# Reshaping a nanobody against a Sphaerospermopsis plasmid stabilization protein

The target is a plasmid stabilization system protein from Sphaerospermopsis, possibly a single domain of it: MNIAWTPKSLRSFKRLIRKYPNLRPLIEQTLLQLAEDPFYPSLRTHKLKGELANVWSCSIDYNYRILFEFVENTEDQQEAILLLNLGTHDEVY

The starting design is a nanobody: QVQLQESGGGLVQAGGSLRLSCAASAAIFNAYMIGWYRQAPGKERAAAAAAWRDGSTYAADSVKGRFTISRDNAKNTVYLQMNSLKPEDTAVYYCAALELGPRIRAYWGQGTQVTVSS

Structure prediction before any mutation:
């Protein structure tokens, strides 16, 4: 499945890997799994409620999350993932 | 189109060594990261080792000191040297690459079986 950055998610990624180098392999493993199967069990993917009704969350580890949505890729009409933010639970909610 | 191809798996006695190879296309060899992932029977697939384009490497705690990842630029090949193998290392080993351009693209090989007998 194709994955795309937003400006916010790209900035968050760059900040996190610079500040926390040990988080780098965990984020990248999560991106690999998300691209292959967004509902792979270890991701703990779930849909958010309320104001964020079209937003999904998956786990990088206990503390860190990726927020994303499913979108239609306009070039091939295939479903794709748009990354909205990365960070700790408190940072992304 | 095949962009990553693993080879070098097989049966080996505990305490032995094995080297896995991941042949990458020229376009994928210089990806942001190329790594090795493994899936043991009844377990989830997990990272074993990774190499980044800047030359840095990673090894999971369970294999640190035993597994070494390396690159051969002339052959566009990434290797996983596995020493002091244990039965717990029995798994299907996958090569994977991650591109982090404007779009994130993931590539997986088909996997190669490694079996470590006691």
């Amino acid at each position: 499945m194709n994955i795309a950055w937003t400006p916010k998610s790209l900035r968050s990624f760059k900040r996190l890997i610079r500040k926390y180098p040990n988080l780098r392999p965990l984020i990248e493993q999560t991106l690999l799994q998300l691209a292959e199967d967004p509902f792979y069990p270890s991701l703990r993917t779930h849909k958010l409620k309320g104001e964020l009704a079209n937003v999904w969350s998956c786990s990088i580890d206990y503390n860190y999350r990726i927020l994303f949505e499913f979108v239609e890729n306009t070039e091939d009409q295939q479903e794709a993932i748009l990354l909205l933010n990365l960070g700790t639970h408190d940072e992304v909610y | 189109q095949v962009q990553l191809q693993e080879s070098g798996g097989g049966l080996v006695q505990a305490g032995g060594s094995l080297r896995l190879s991941c042949a990458a296309s020229a376009a994928i060899f210089n990806a942001y990261m190329i790594g090795w992932y493994r899936q043991a029977p009844g377990k989830e697939r997990a990272a074993a080792a990774a190499a980044w384009r800047d030359g840095s490497t990673y090894a999971a705690d369970s294999v640190k000191g035993r597994f070494t990842i390396s690159r051969d630029n002339a052959k566009n090949t990434v290797y996983l040297q596995m020493n002091s193998l244990k039965p717990e290392d029995t798994a299907v080993y996958y090569c994977a690459a991650l591109e982090l351009g404007p779009r994130i693209r993931a590539y997986w090989g088909q996997g190669t079986q490694v079996t470590v007998s006691s």

Residues are numbered sequentially along each chain, not by an antibody scheme. All structures and binding effects here are computed, not measured, and may be mistaken.

The binder lies across a helical face of the target. Its Y32 in CDR1 and W52, D54 and Y58 in CDR2 gather around target R24, P25 and E28. CDR3 covers target L31 and L32 and reaches F13 and the strand carrying I3 and W5. Framework residues extend the interface to target E36 and Y40.

Each candidate changes binder residues in the template, the best design so far, and is compared with it.

## Candidate 1

I104→L alters a CDR3 residue that pairs backbones with target I3 and nestles against I3, W5 and L31. The predicted binding call is a loss, so the template stays. The model cannot place this variant reliably. Isoleucine branches next to the backbone and favors strand geometry, which may suit this pairing better than leucine does.

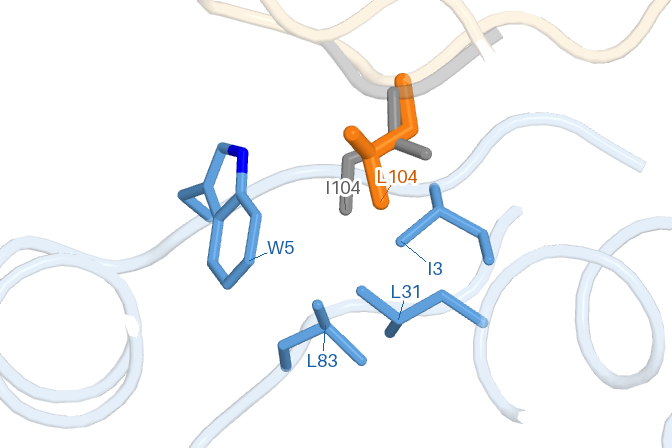
I104→L beside target I3, W5, L31 and L83, with the old side chain gray, the new one orange and target residues blue. These views use one predicted model apiece and draw its polar contacts as dashes; the discussion ignores those that don't recur across predictions.

## Candidate 2

Y32→W replaces a hydrogen-bond partner of target R24 and E28, S56→L a CDR2 residue grazing R24, and I104→R the strand-pairing isoleucine. Given these changes, the model expects greatly diminished binding, and the template stands. No dependable pose emerges. A charge among nonpolar target residues is one plausible cost, though the changes cannot be separated.

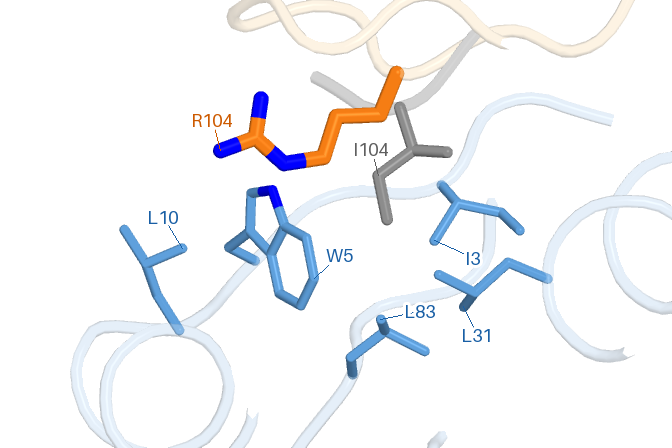
I104→R overlaid on the template's pose, near target I3, W5 and L31.

## Candidate 3

Three CDR3 changes come together: R103→T, where arginine skims target I3 and E75; I104→L, at the strand pairing; and A106→F, where alanine rests on target L32. The variant's predicted grip is much looser, and it is dropped. Its placement is uncertain. I104→L is already unfavorable alone, and phenylalanine may crowd L32.

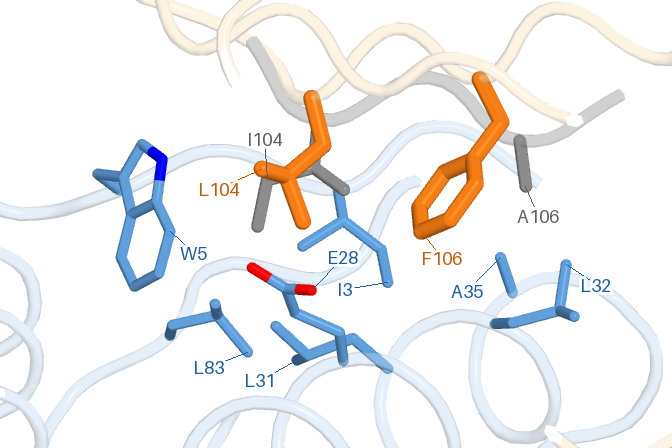
I104→L and A106→F near target I3, W5, L31 and L32.

## Candidate 4

The changes are Y32→E, at the hydrogen bonds to target R24 and E28; L98→N, where CDR3 leans on target E28 and L32; and R103→L, at the fringe. Predicted effect on the binder's hold: far looser. The template remains, and the variant has no trustworthy pose. Glutamate could repel E28, while asparagine would cover L32 poorly.

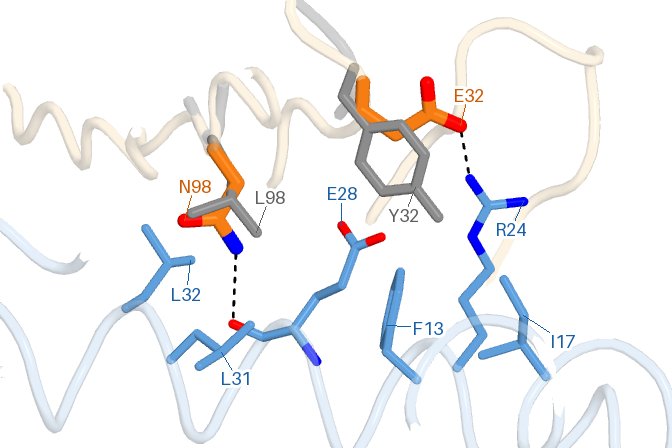
Y32→E and L98→N near target R24, E28 and L32.

## Candidate 5

D54→E lengthens the side chain that forms a salt bridge with target R24, and L100→F enlarges a CDR3 residue touching target F13. In silico, the pair should raise affinity, and it becomes the template. E54 keeps the salt bridge, while F100 reaches target W5 and L31 as well as F13. Broader nonpolar contact or a better-placed charge could explain the gain.

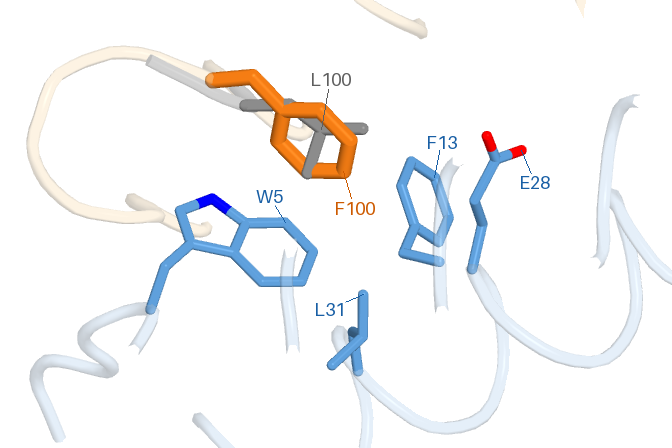
L100→F among target W5, F13 and L31.

## Candidate 6

A96→M and L98→Y replace two residues touching target L32, while F100→L removes the ring beside target W5, F13 and L31. The variant is predicted to engage the target far less strongly than the template, which is kept. The model finds no convincing arrangement, perhaps because two larger side chains compete for space over L32.

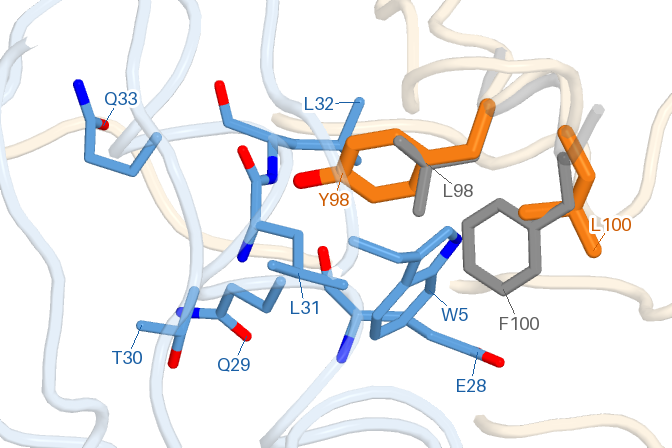
L98→Y and F100→L overlaid on the template's pose, near target W5, E28, L31 and L32.

## Candidate 7

E54→D shortens the partner of target R24, Y58→M removes a ring resting on target P25, and L98→Y alters the contact with target E28 and L32. The computed binding call is a large loss, leaving the template in place. The pose is unresolved. L98→Y recurs from candidate 6, making crowding there a suspect, although it is never tested alone.

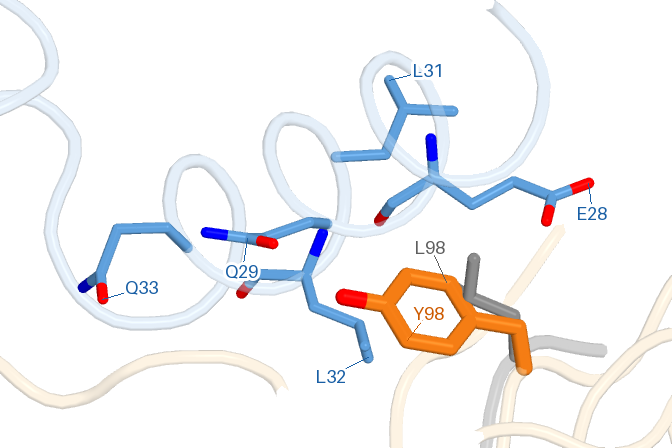
L98→Y overlaid on the template's pose, near target E28, L31 and L32.

## Candidate 8

A97→V enlarges a CDR3 residue that brushes target L32, and F100→M replaces the ring against target W5, F13 and L31. Given both, the model expects diminished binding, so neither is kept. V97 still only brushes L32, and M100 retains W5 and F13 but loses L31. That lost contact may contribute, as may valine's added bulk.

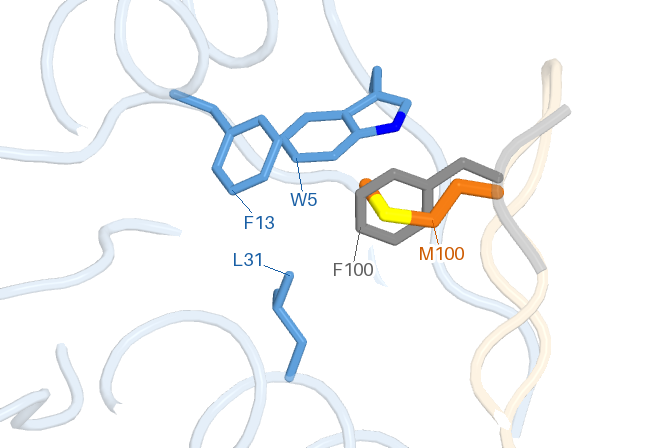
F100→M beside target W5, F13 and L31.

## Candidate 9

Y32→Q alters the partner of target R24 and E28, and R103→K a residue now skimming target N2, I3, A4 and N73. The modelled grip is much looser than before, and the template holds. No reliable pose is found. Glutamine can form hydrogen bonds, but may lack the reach and flat surface that tyrosine offers E28.

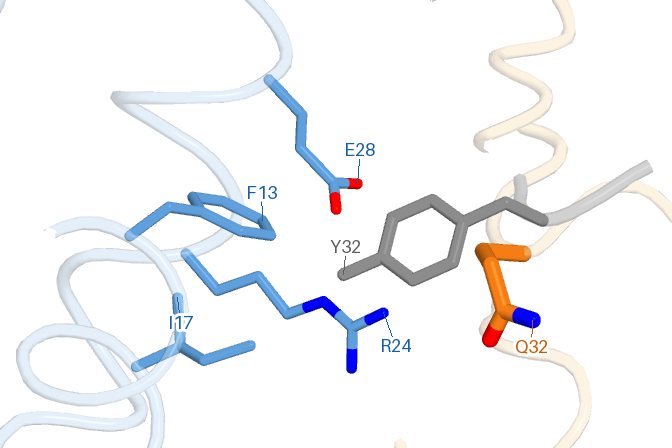
Y32→Q near target R24 and E28.

## Candidate 10

The change is Y58→W, enlarging the ring on target P25. Predicted effect on the hold: neither noticeably tighter nor looser, so the template keeps tyrosine. W58 also rests on P25 and adds no partner, suggesting that either ring can cover the proline.

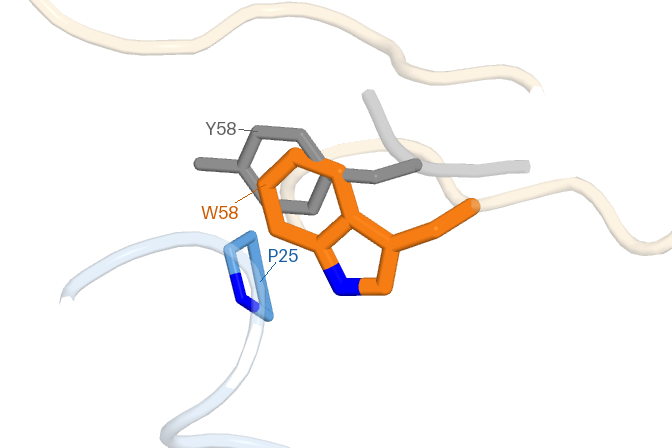
Y58→W beside target P25.

## Candidate 11

L98→P alters the contact with target E28 and L32, R103→M the fringe near the target's N-terminus, and I104→K the strand-pairing residue. In silico, these should sharply lower affinity, and they are discarded. The binder's position is uncertain. Proline could distort CDR3, and lysine would bring charge into a nonpolar patch.

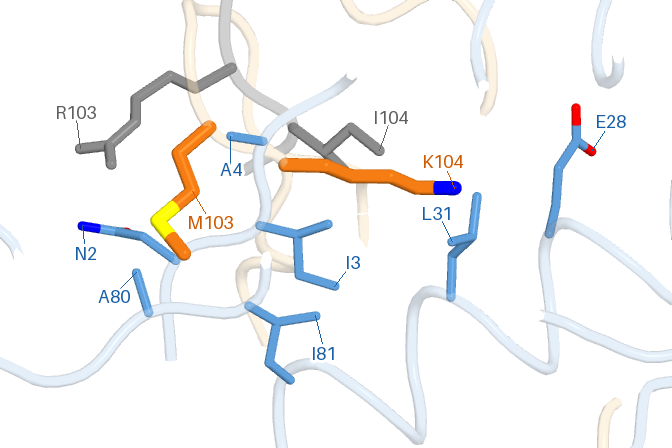
I104→K and R103→M overlaid on the template's pose, near target N2, I3, A4 and L31.

## Candidate 12

S56→W enlarges the serine grazing target R24, while Y58→F removes the hydroxyl from the ring on target P25. The variant is expected to engage the target much less strongly than the template, which stays. No pose is well supported. Since position 58 tolerates another ring, bulk at 56 is the likelier culprit, though this is unproven.

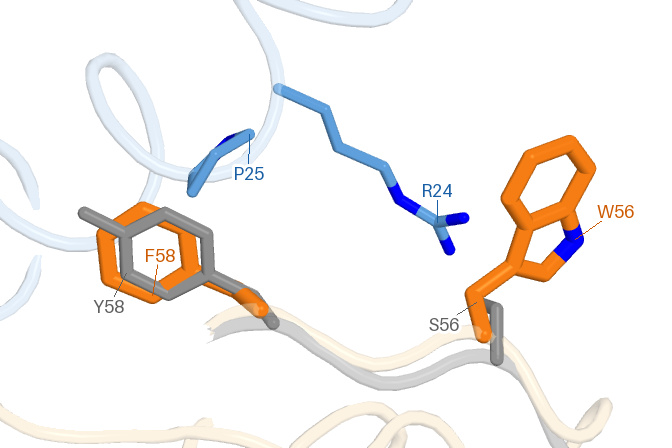
S56→W and Y58→F overlaid on the template's pose, near target R24 and P25.

## Candidate 13

F100→L shrinks the contact with target W5, F13 and L31. It comes with P102→S, at a CDR3 proline brushing W5, and A106→R, at an alanine now only grazing target L32 and A35. The predicted call is a large loss, and none is carried forward. The model settles on no clear pose. Serine may loosen the loop, and arginine may fit badly beside L32.

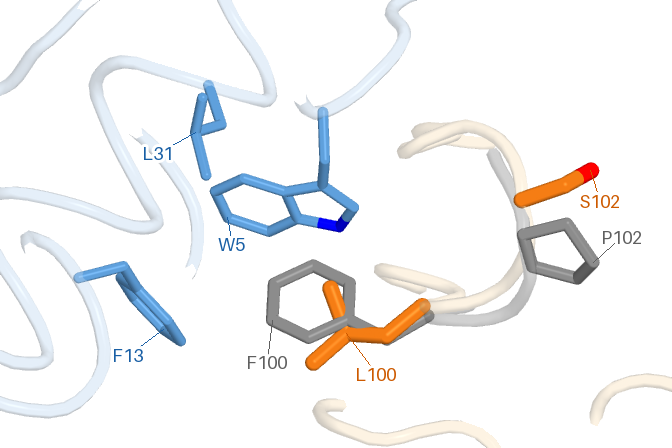
F100→L and P102→S overlaid on the template's pose, near target W5, F13 and L31.

## Candidate 14

E54→Y replaces the salt-bridge partner of target R24, and G101→F adds a ring where CDR3 lightly touches target W5. Given this pair, the model expects diminished binding, and the template is unchanged. The placement is doubtful. Tyrosine cannot supply the negative charge that complements R24, though the ring at 101 could also matter.

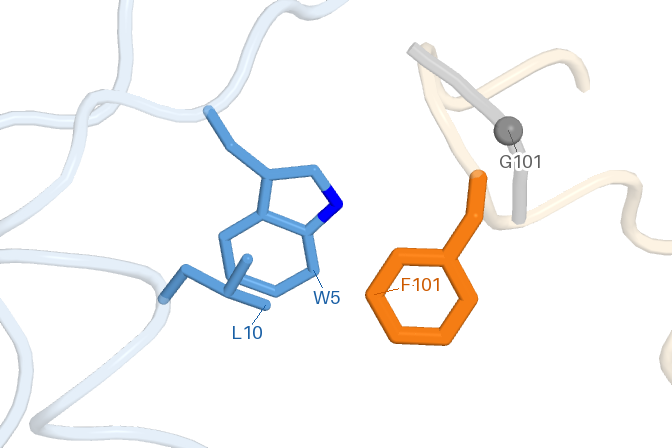
G101→F near target W5 and L10.

## Candidate 15

W52→R replaces a CDR2 ring that lies against target R24 and E28 and hydrogen-bonds to E28. The variant's predicted grip is far tighter, making it the new template.

R52 still lies against both residues and now forms a salt bridge with E28. This charge pairing probably outweighs the nearby positive charge of R24, which binder E54 may help offset. Elsewhere, binder M33, L98 and R103 gain contacts with target E28, L31 and N2, respectively, while binder E44 and I104 lose theirs with target Y40 and L31.

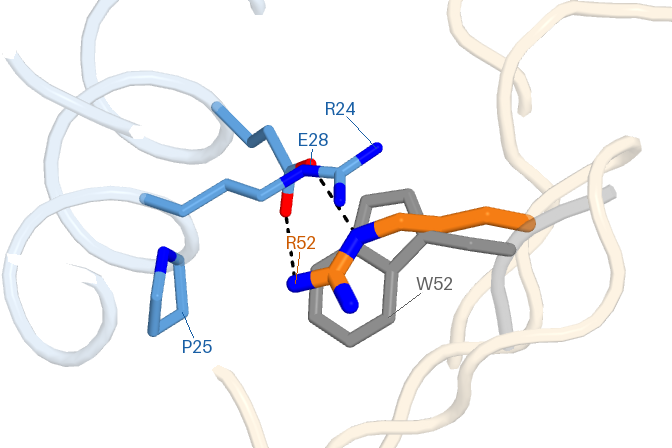
W52→R beside target R24, P25 and E28.

## Candidate 16

The changes are A97→E, at the edge of target L32, and L98→I, where leucine now touches target E28, L31 and L32. Predicted effect on the hold: much looser, so both are dropped. No credible pose results. The new acid may be poorly accommodated, or isoleucine's branching may spoil the fit.

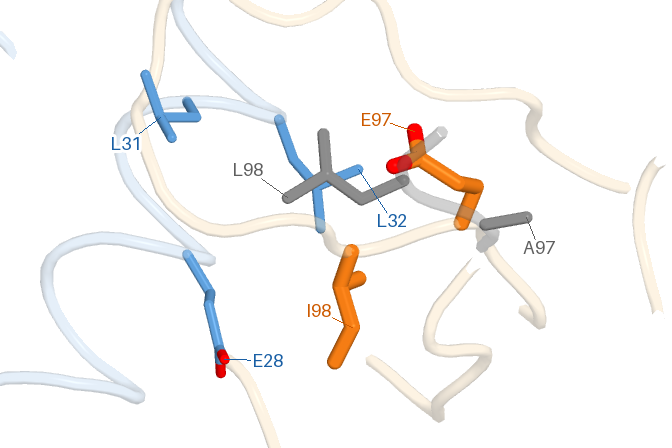
L98→I and A97→E overlaid on the template's pose, near target E28, L31 and L32.

## Candidate 17

Y58→W enlarges the ring on target P25, F100→L trims the contact with target W5, F13 and L31, and G101→I replaces a glycine that now has no consistent partner. In silico, the trio should raise affinity, and it becomes the template.

W58 covers target P25 and Q29 and hydrogen-bonds to E28. L100 touches F13 and makes a backbone hydrogen bond to W5, while I101 just brushes W5 and L10. Framework contacts shift too: binder E44 and R45 engage target Y40, while the E44 bond to target S42 disappears and contacts around Q29 rearrange.

The new hydrogen bonds may help, but no single change can take the credit. Y58→W makes little difference in candidate 10, so its value may depend on its neighbors.

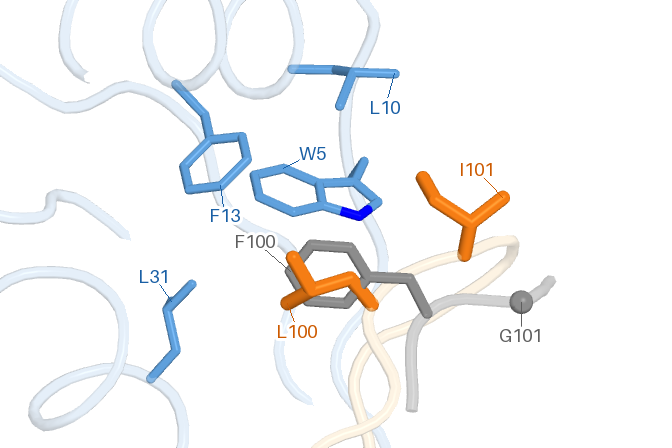
F100→L and G101→I near target W5, L10, F13 and L31.

## Candidate 18

P102→T replaces the proline brushing target W5. The variant is predicted to engage the target far less strongly than the template, so proline stays. T102 makes the same faint contact, which leaves the result unexplained locally, but binder W58 loses its hydrogen bond to target E28. Proline may hold CDR3 in a shape that seats the whole binder.

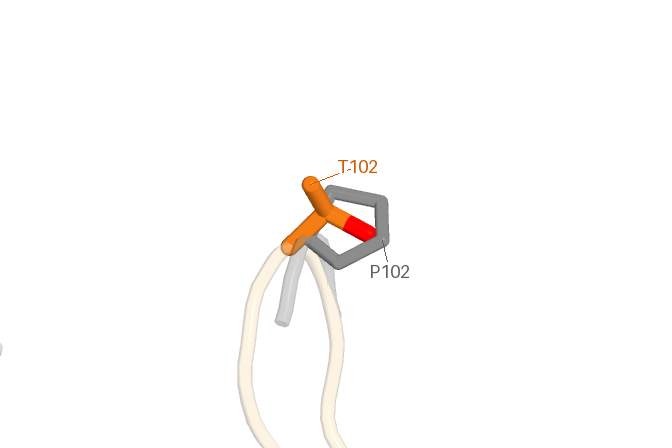
P102→T, with no target residue close enough to be drawn.

## Candidate 19

R52→E reverses the charge paired with target E28, L100→I alters the residue at target W5 and F13, and I104→R replaces one now touching target I3, W5, L31 and L83. The computed binding call is a large loss, and the template stands. The pose is unreliable. Repulsion from E28 and a buried charge at 104 are both plausible causes.

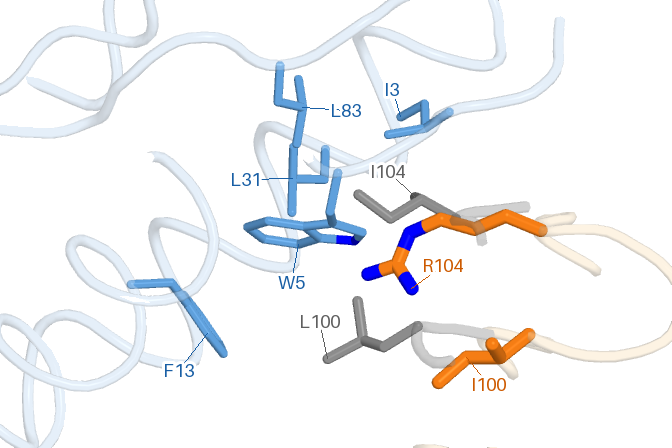
I104→R and L100→I near target I3, W5, F13, L31 and L83.

## The resulting design

Candidate 17 is the best overall, with a confidently modelled interface and far better predicted binding than the start. It carries W52→R, D54→E, Y58→W and G101→I, with position 100 back at leucine.

Its sequence is: QVQLQESGGGLVQAGGSLRLSCAASAAIFNAYMIGWYRQAPGKERAAAAAARREGSTWAADSVKGRFTISRDNAKNTVYLQMNSLKPEDTAVYYCAALELIPRIRAYWGQGTQVTVSS

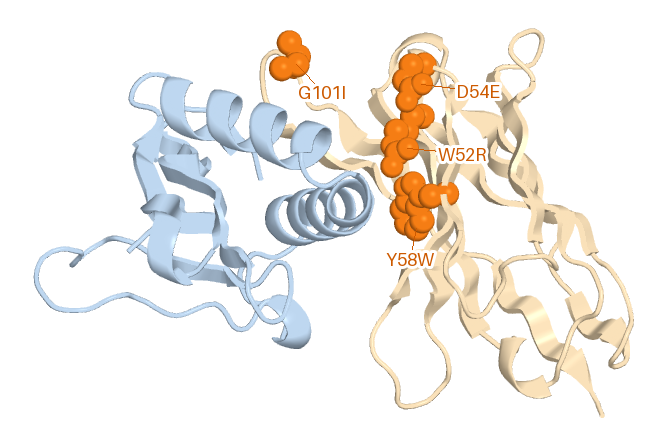
The final complex, with the target pale blue, the binder pale orange and side chains that differ from the start as orange spheres.

## What the target wants

Around target R24 and E28, the predictions favor complementary charges: binder R52 for E28, the clearest single gain, and an acid at 54 for R24. Binder Y32 hydrogen-bonds to both, and an aromatic ring at 58 covers target P25.

On the nonpolar surface, they favor binder I104 pairing with the target's I3 strand, leucine or phenylalanine at 100 against target F13, and L98 with small alanines at 96 and 106 over target L32. Binder P102 appears important despite its slight contact. In the framework, Y37 and W108 also cover L32, and R45 pairs with target E36, though none of these is varied.

The predictions disfavor I104→L and P102→T individually. Combined changes also suggest avoiding charge at 104, acids facing target E28, bulk at 56 or over target L32, and replacement of Y32 or L98.